Scientist: The target is the archaeal small ribosomal subunit protein eS24.

Target sequence: MELQIESKRYNPLLKRTEIHARIVHKRAATPSREDVRNLIASEFGVSKDLVIVHHIRTGFGWTVSKVYAKIYDTLEDLKRVEPEHILRKHGLIQEEVKEGV

Starting nanobody sequence: QVQLQESGGGLVQAGGSLRLSCAASGNISLDLKAGWYRQAPGKEREFVAGINLLDRTKYADSVKGRFTISRDNAKNTVYLQMNSLKPEDTAVYYCAVKEVIRIGSAGDYDYWGQGTQVTVSS

Folding the sequences together gives this model.
């Protein structure tokens, strides 16, 4: 299974690198969001907490998947920009609401 | 067909500077990772400098502060600016490019240049 970068762009307003990639996985299952996050974090030497995999879309024929990923400069930048449901999908919101205190 | 072409090597006096260039063919992406390696006579090839997708750079301790790697995606070219050259920098310099991340096969480069000679006279 191979991940190939199709394009990258640094967005200075959002303080992030935006990546479009494809995964060639022929006979393998589509990789999970977490698998792709780990791969990107390891390859580029950044904390997994800075890596958002927005979507993975499997192409026709099940041999290629398209990936949109974002790598933020800081966790503060990431939390300021990303909506709550994305943060939850990435395990970045784990504070419980403290009710009745 | 040549995939990576180094240029800019030559003979230079100690304390001088050179700028190496590595032009990649248009079908090779420099976005993921590019680097420079060198091999002196009788020695193993060693890492000199690298740049990744995030523009983060790494340098061998022996060249820190003297060498700078950079990348120009519009020209599909990687550079190595070498300042304050020393006789021990004498080597054949190779560029290397990693285009693809392979699960279970970390660290391998996909393409290597043929090398350019750098000779630093005292």

Colleague: All structures and binding outcomes here are computed predictions, not measurements.

Scientist: How does K33I+I101R+I103W compare with the starting nanobody, our reference? Binder K33 grazes target E43. In CDR3, I101 rests against target L3, L39 and E43, and I103 against M1, with backbone hydrogen bonds to L3 and M1 respectively.

Colleague: It probably underperforms the reference by far. No reliable pose emerges. Arginine may suit the largely hydrophobic site of I101 poorly, but this step doesn't separate the mutations.

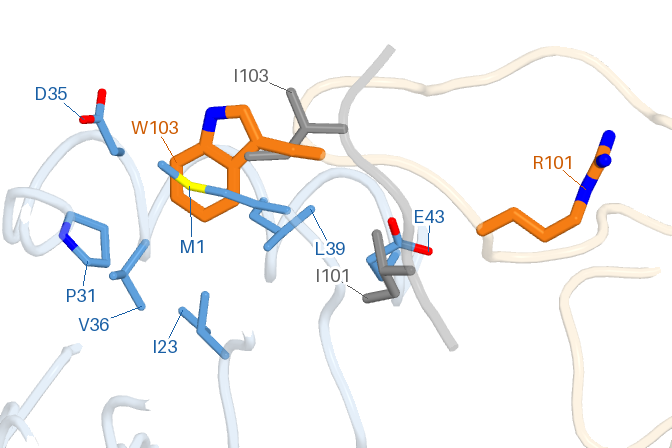
I101R and I103W near target M1, L39 and E43, with old side chains gray, new ones orange and target residues blue. Only one of the repeated predictions is pictured each time, with dashes for its possible hydrogen bonds; some don't hold up in repeat predictions, and the text doesn't count them.

Scientist: What does N52W+L54T+V100N+I101H do to binding strength? Besides replacing I101, it changes N52, which hydrogen-bonds to target F44's backbone, L54, against target T17, F44 and I71, and V100, against target E2 and Q4.

Colleague: Predicted strength decreases sharply, and the binder's placement is uncertain. Making several hydrophobic contact residues polar is a plausible cause.

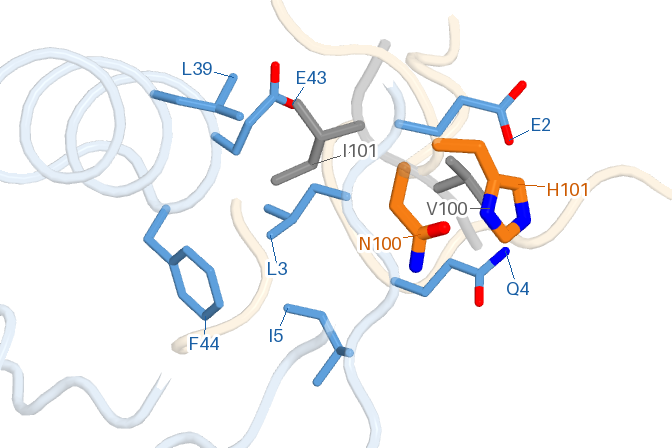
I101H and V100N near target E2, L3, Q4 and L39.

Scientist: In CDR2, L53 touches target I5, K8, I19 and F44. Would you agree or disagree that L53P makes a better binder?

Colleague: Agree, it is predicted to bind far better and becomes the reference. P53 keeps the backbone hydrogen bond to target K8 and contact with F44, while binder D31 gains target I5. Several other CDR2 contacts disappear, so contacts alone don't explain the gain. Proline may hold the loop in a favorable shape.

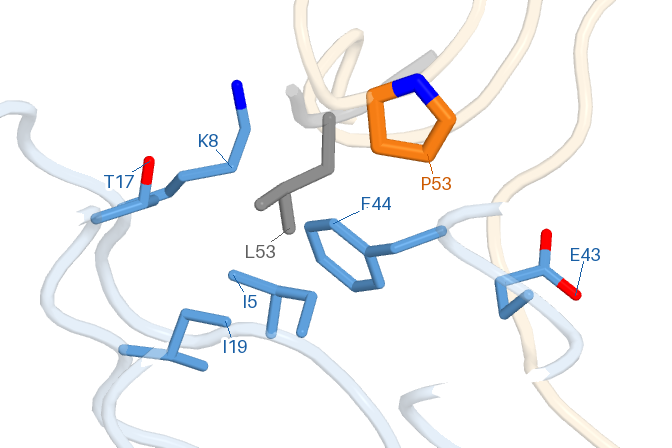
L53P near target I5, K8 and F44.

Scientist: Does binding survive D31N+L32K+I103G intact? In CDR1, D31 touches target I5 and K8, and L32 touches target I5 and F44. Binder I103 now rests on target L39.

Colleague: No, it is predicted to weaken greatly, with no dependable pose. Placing lysine's charge against a hydrophobic patch could be costly, though the other mutations may contribute.

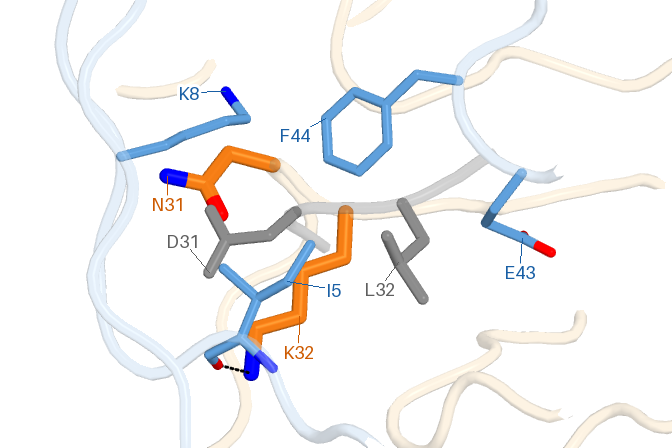
L32K and D31N near target I5, K8 and F44.

Scientist: A106 in CDR3 only brushes target S42 and E43. How does A106V affect the bound state?

Colleague: Its modelled stability is essentially unaltered, so the reference stays. Valine settles against target S42 while binder I103 loses target L39, perhaps an even trade.

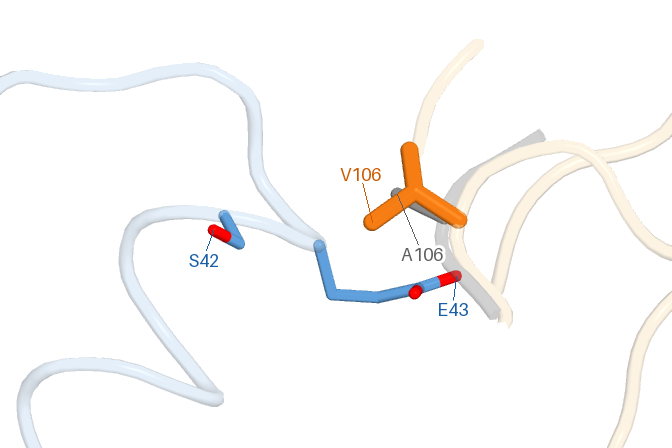
A106V near target S42 and E43.

Scientist: Does I103A sacrifice binding strength? That CDR3 isoleucine leans on target L39.

Colleague: No, predicted strength is about preserved, and the reference stays. Alanine only skims target M1 and L39, suggesting that a large side chain is dispensable here.

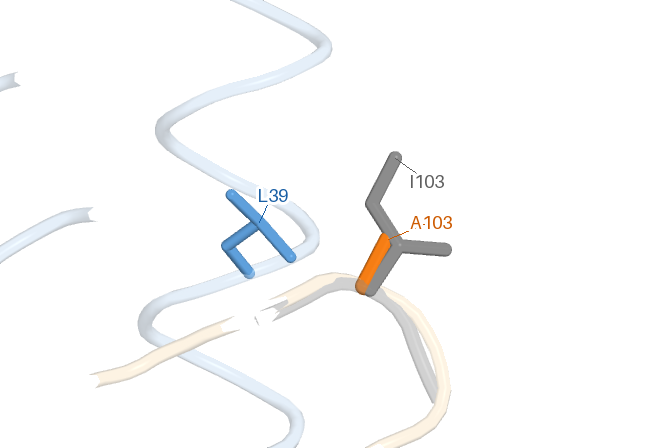
I103A near target L39.

Scientist: How does L32P compare with the reference, where this CDR1 leucine contacts target I5 and F44?

Colleague: It probably underperforms by a wide margin. The binder has no convincing placement. Proline removes both leucine's reach and the backbone NH, so it may spoil the packing or distort the loop.

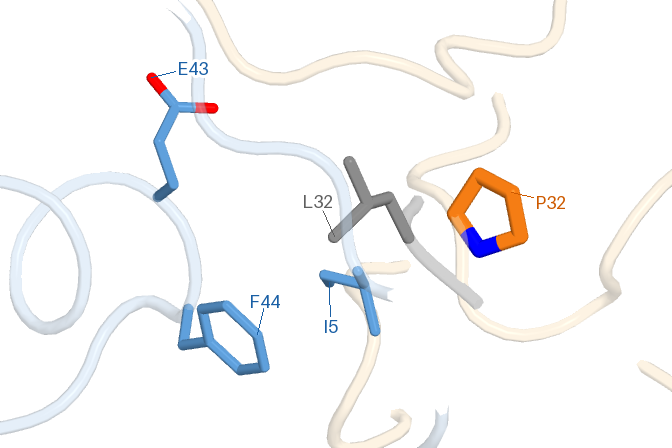
L32P near target I5, E43 and F44.

Scientist: What is the impact of D31Q+V100W+A106V on binding strength? Binder D31 meets target I5 and K8, V100 meets target E2 and Q4, and A106 grazes target S42 and E43.

Colleague: Predicted strength is roughly unaffected, so these aren't carried forward. Q31 keeps the same partners, W100 adds target L3 and V24, and V106 reaches target S42. Binder E99 gains a hydrogen bond to target Q4, while L32 trades target F44 for E43. That lost hydrophobic contact might offset the gains.

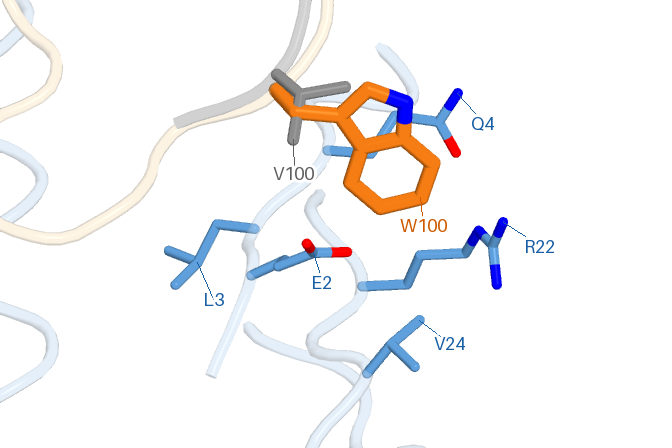
V100W near target E2, L3, Q4 and V24.

Scientist: L54 in CDR2 now lies against target T17 and F44. Suppose I claim L54K binds better. Agree or disagree?

Colleague: Disagree, it is predicted to bind worse. Yet lysine hydrogen-bonds to target T17, touches F44 and I71, and forms a salt bridge with D73. Those contacts may not repay the cost of stripping water from its charge.

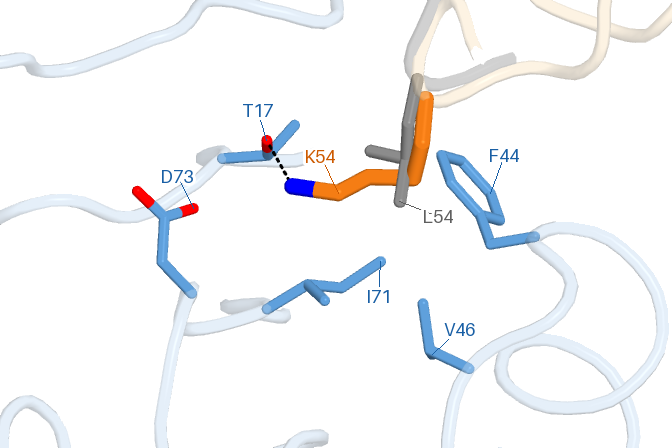
L54K near target T17, F44, I71 and D73.

Scientist: Does binding come through L32K+I101R+R102H intact? Binder L32 contacts target I5 and F44, I101 contacts target L3, L39 and E43, and R102 forms a salt bridge with target E2.

Colleague: No, it is expected to weaken severely, and no trustworthy pose appears. Charges at positions 32 and 101 are again suspects, although neither is isolated.

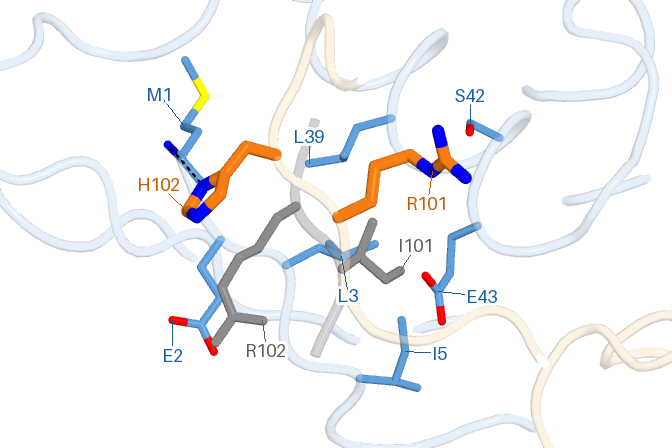
I101R and R102H near target E2, L3, L39 and E43.

Scientist: How would you characterise the bound state with L32Y, which replaces the leucine against target I5 and F44?

Colleague: It is predicted to be strongly destabilised. Tyrosine keeps those partners and adds packing and hydrogen bonding to target E43, while binder K98 stops packing against E43. The contacts don't readily explain so large a drop, but the ring may crowd this site.

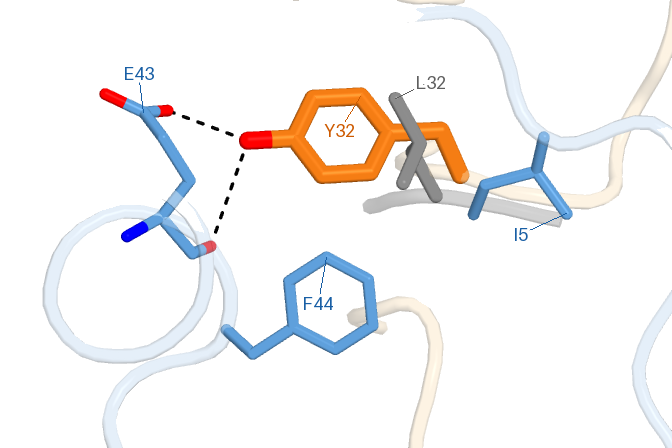
L32Y near target I5, E43 and F44.

Scientist: Does L54E+K98R+I101L+R102K sacrifice strength? Binder L54 touches target T17 and F44, and I101 touches target L3, L39 and E43. In CDR3, K98 and R102 form salt bridges with target E43 and E2 respectively.

Colleague: Yes, much predicted strength is lost, and the pose is unresolved. Glutamate may be unwelcome beside target F44, and even the conservative mutations alter shape and reach.

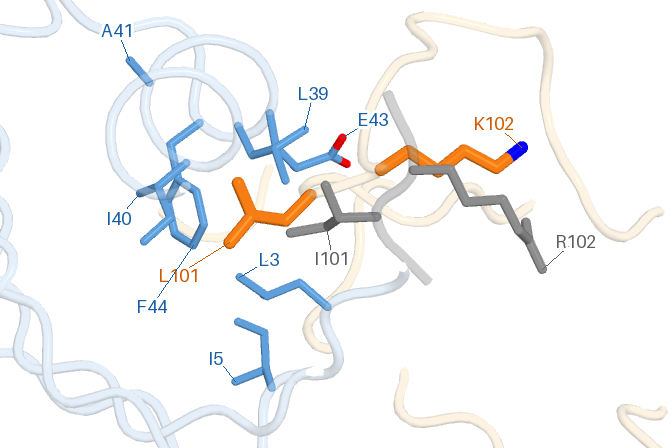
I101L and R102K, overlaid on the reference's pose, near target L3, L39 and E43.

Scientist: How does V100N+I101L+R102K compare with the reference? It replaces the CDR3 stretch lying against target E2, L3, Q4, L39 and E43.

Colleague: It probably falls far short. L101 keeps isoleucine's contacts, but N100 loses target Q4, and K102 touches target E2 without a salt bridge. Binder K98 also loses its bridge to target E43. Poorer charge pairing may contribute, though no single mutation can be blamed.

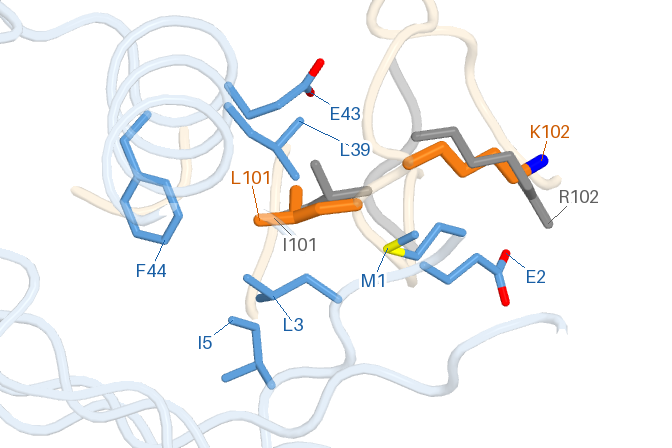
I101L and R102K near target E2, L3, L39 and E43.

Scientist: What does D31Q+E99N+V100W+I103A do to binding strength? Binder D31 touches target I5 and K8, V100 touches target E2 and Q4, and I103 touches target L39. E99 in CDR3 has no lasting partner.

Colleague: Predicted strength increases, making this the reference. Q31 retains its partners, N99 hydrogen-bonds to and rests on target Q4, W100 covers target E2, L3, Q4 and V24, and A103 grazes target L39. Binder N27 and S29 gain hydrogen bonds to target Q4 and the I5 backbone respectively, although L32 loses target F44 and L54 loses target T17.

A fuller grip along this target strand may explain the gain. The other mutations appear in earlier neutral steps, which points toward E99N without isolating it.

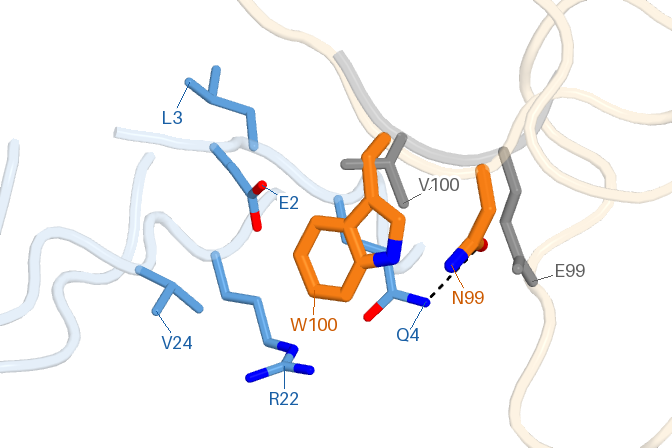
V100W and E99N near target E2, L3, Q4 and V24.

Scientist: R56 and T57 in CDR2 make no consistent target contact, and binder A106 brushes target S42 and E43. Agree or disagree that R56K+T57L+A106V binds better?

Colleague: Agree, it is predicted to bind better and becomes the reference. V106 meets target S42, K56 and L57 remain without stable partners, and binder R102 loses its salt bridge to target E2. The contacts don't explain this gain, especially as A106V alone is neutral on an earlier reference.

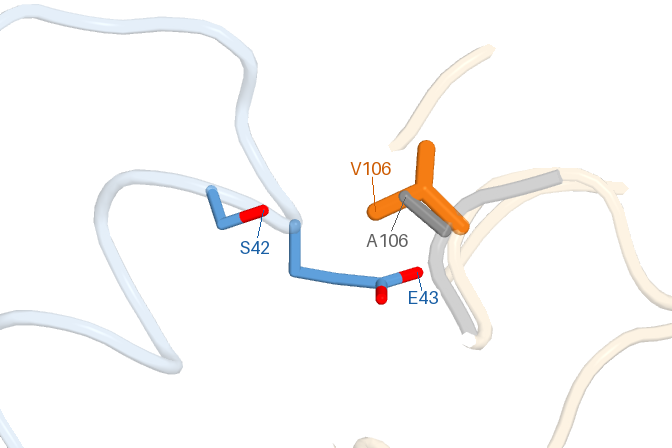
A106V near target S42 and E43.

Scientist: Does binding survive I28Q+K98H+R102V intact? I28 in CDR1 skims target Q4, binder K98 pairs with target E43, and R102 rests on target E2.

Colleague: No, predicted binding weakens drastically, leaving no reliable pose. Removing positive charges beside these glutamates is a possible reason, though I28Q may matter too.

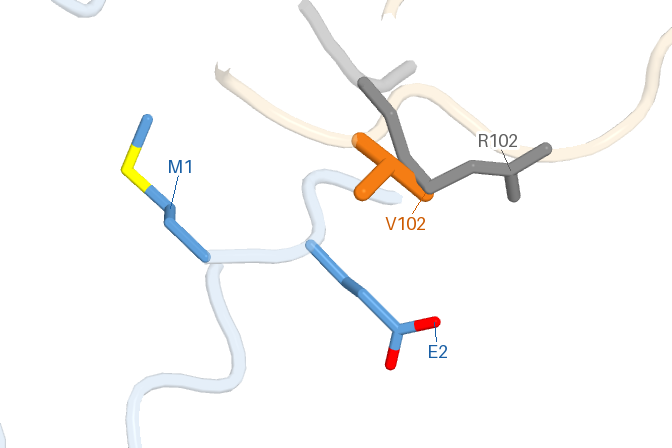
R102V near target M1 and E2.

Scientist: How does L54I+K98R+I101F+V106Y affect the bound state? Binder L54 touches target F44, K98 pairs with target E43, I101 sits among target L3, I5, L39 and E43, and V106 meets target S42.

Colleague: The modelled bound state is greatly destabilised, with no clear placement. The aromatic rings may be too bulky against the target's helix, but their effects aren't separated from the rest.

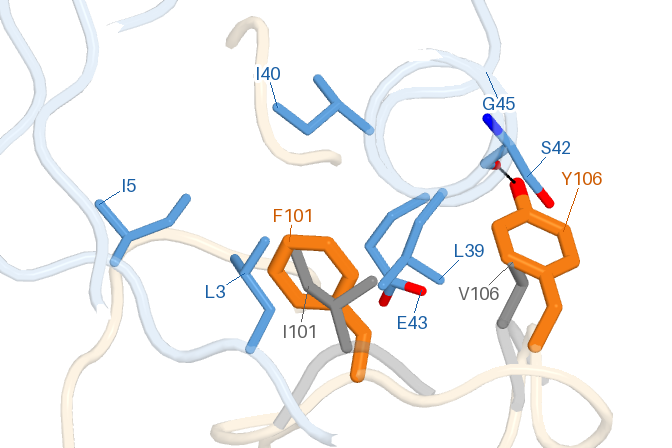
I101F and V106Y near target L3, L39, S42 and E43.

Scientist: Does P53W+W100R+A103M sacrifice strength? Binder P53 contacts target K8 and F44, W100 covers target E2, L3, Q4 and V24, and A103 grazes target L39.

Colleague: Yes, a great deal of predicted strength is sacrificed. W53 spreads onto target T17, V46 and I71, and M103 reaches target L39. R100 forms a salt bridge with target E2 but gives up L3, Q4 and V24, and binder S29 releases the target strand. Losing that coverage and proline's rigidity may outweigh the additions.

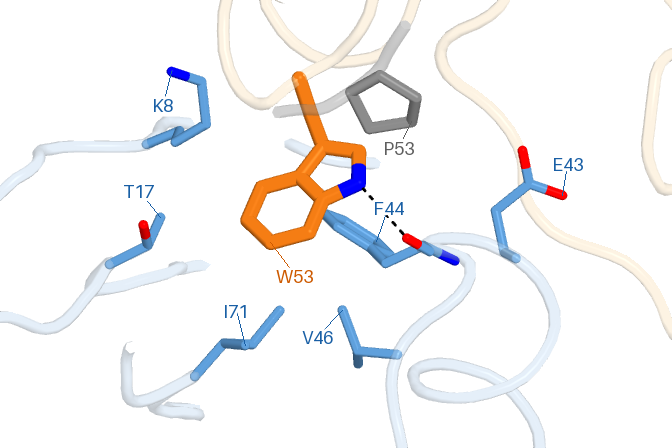
P53W near target K8, T17, F44, V46 and I71.

Scientist: Which design is best overall?

Colleague: The one carrying D31Q+L53P+R56K+T57L+E99N+V100W+I103A+A106V. It is predicted to bind far better than the start, with a confidently modelled interface.

Its sequence: QVQLQESGGGLVQAGGSLRLSCAASGNISLQLKAGWYRQAPGKEREFVAGINPLDKLKYADSVKGRFTISRDNAKNTVYLQMNSLKPEDTAVYYCAVKNWIRAGSVGDYDYWGQGTQVTVSS

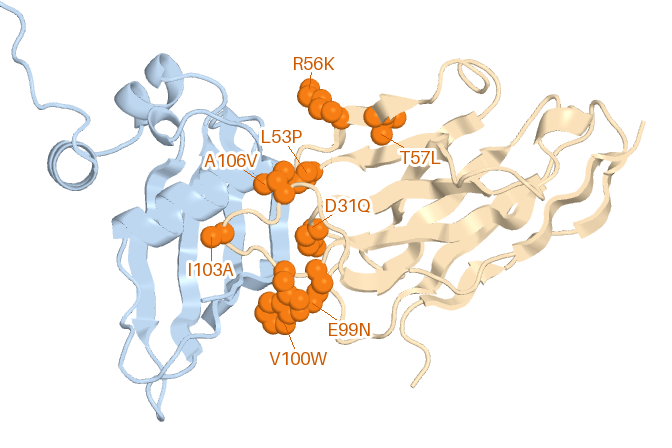
The final complex, with the target pale blue, the binder pale orange and side chains that differ from the start as orange spheres.

Scientist: What does this target want from a binder?

Colleague: The predictions favor hydrogen bonds along the target's first strand and hydrophobic packing between that strand and the helix. Binder I101 pairs backbones with target L3 and contacts I5, L39 and E43, while W100 covers the strand and target V24. Small polar residues at binder positions 27, 29 and 99 engage target Q4 and I5, and binder K98 supplies the positive charge for target E43. Support for these comes from contacts and combined mutations.

Single mutations give firmer support for proline at binder position 53 and leucine at 54, both beside target F44, and leucine at 32, beside target I5. Position 103 can be small, and 106 accepts alanine or valine.

The predictions disfavor proline or tyrosine at 32, lysine at 54, and every tested combination replacing K98, I101 or R102. They appear to reward side chains that fit, since extra contacts alone often bring no predicted gain.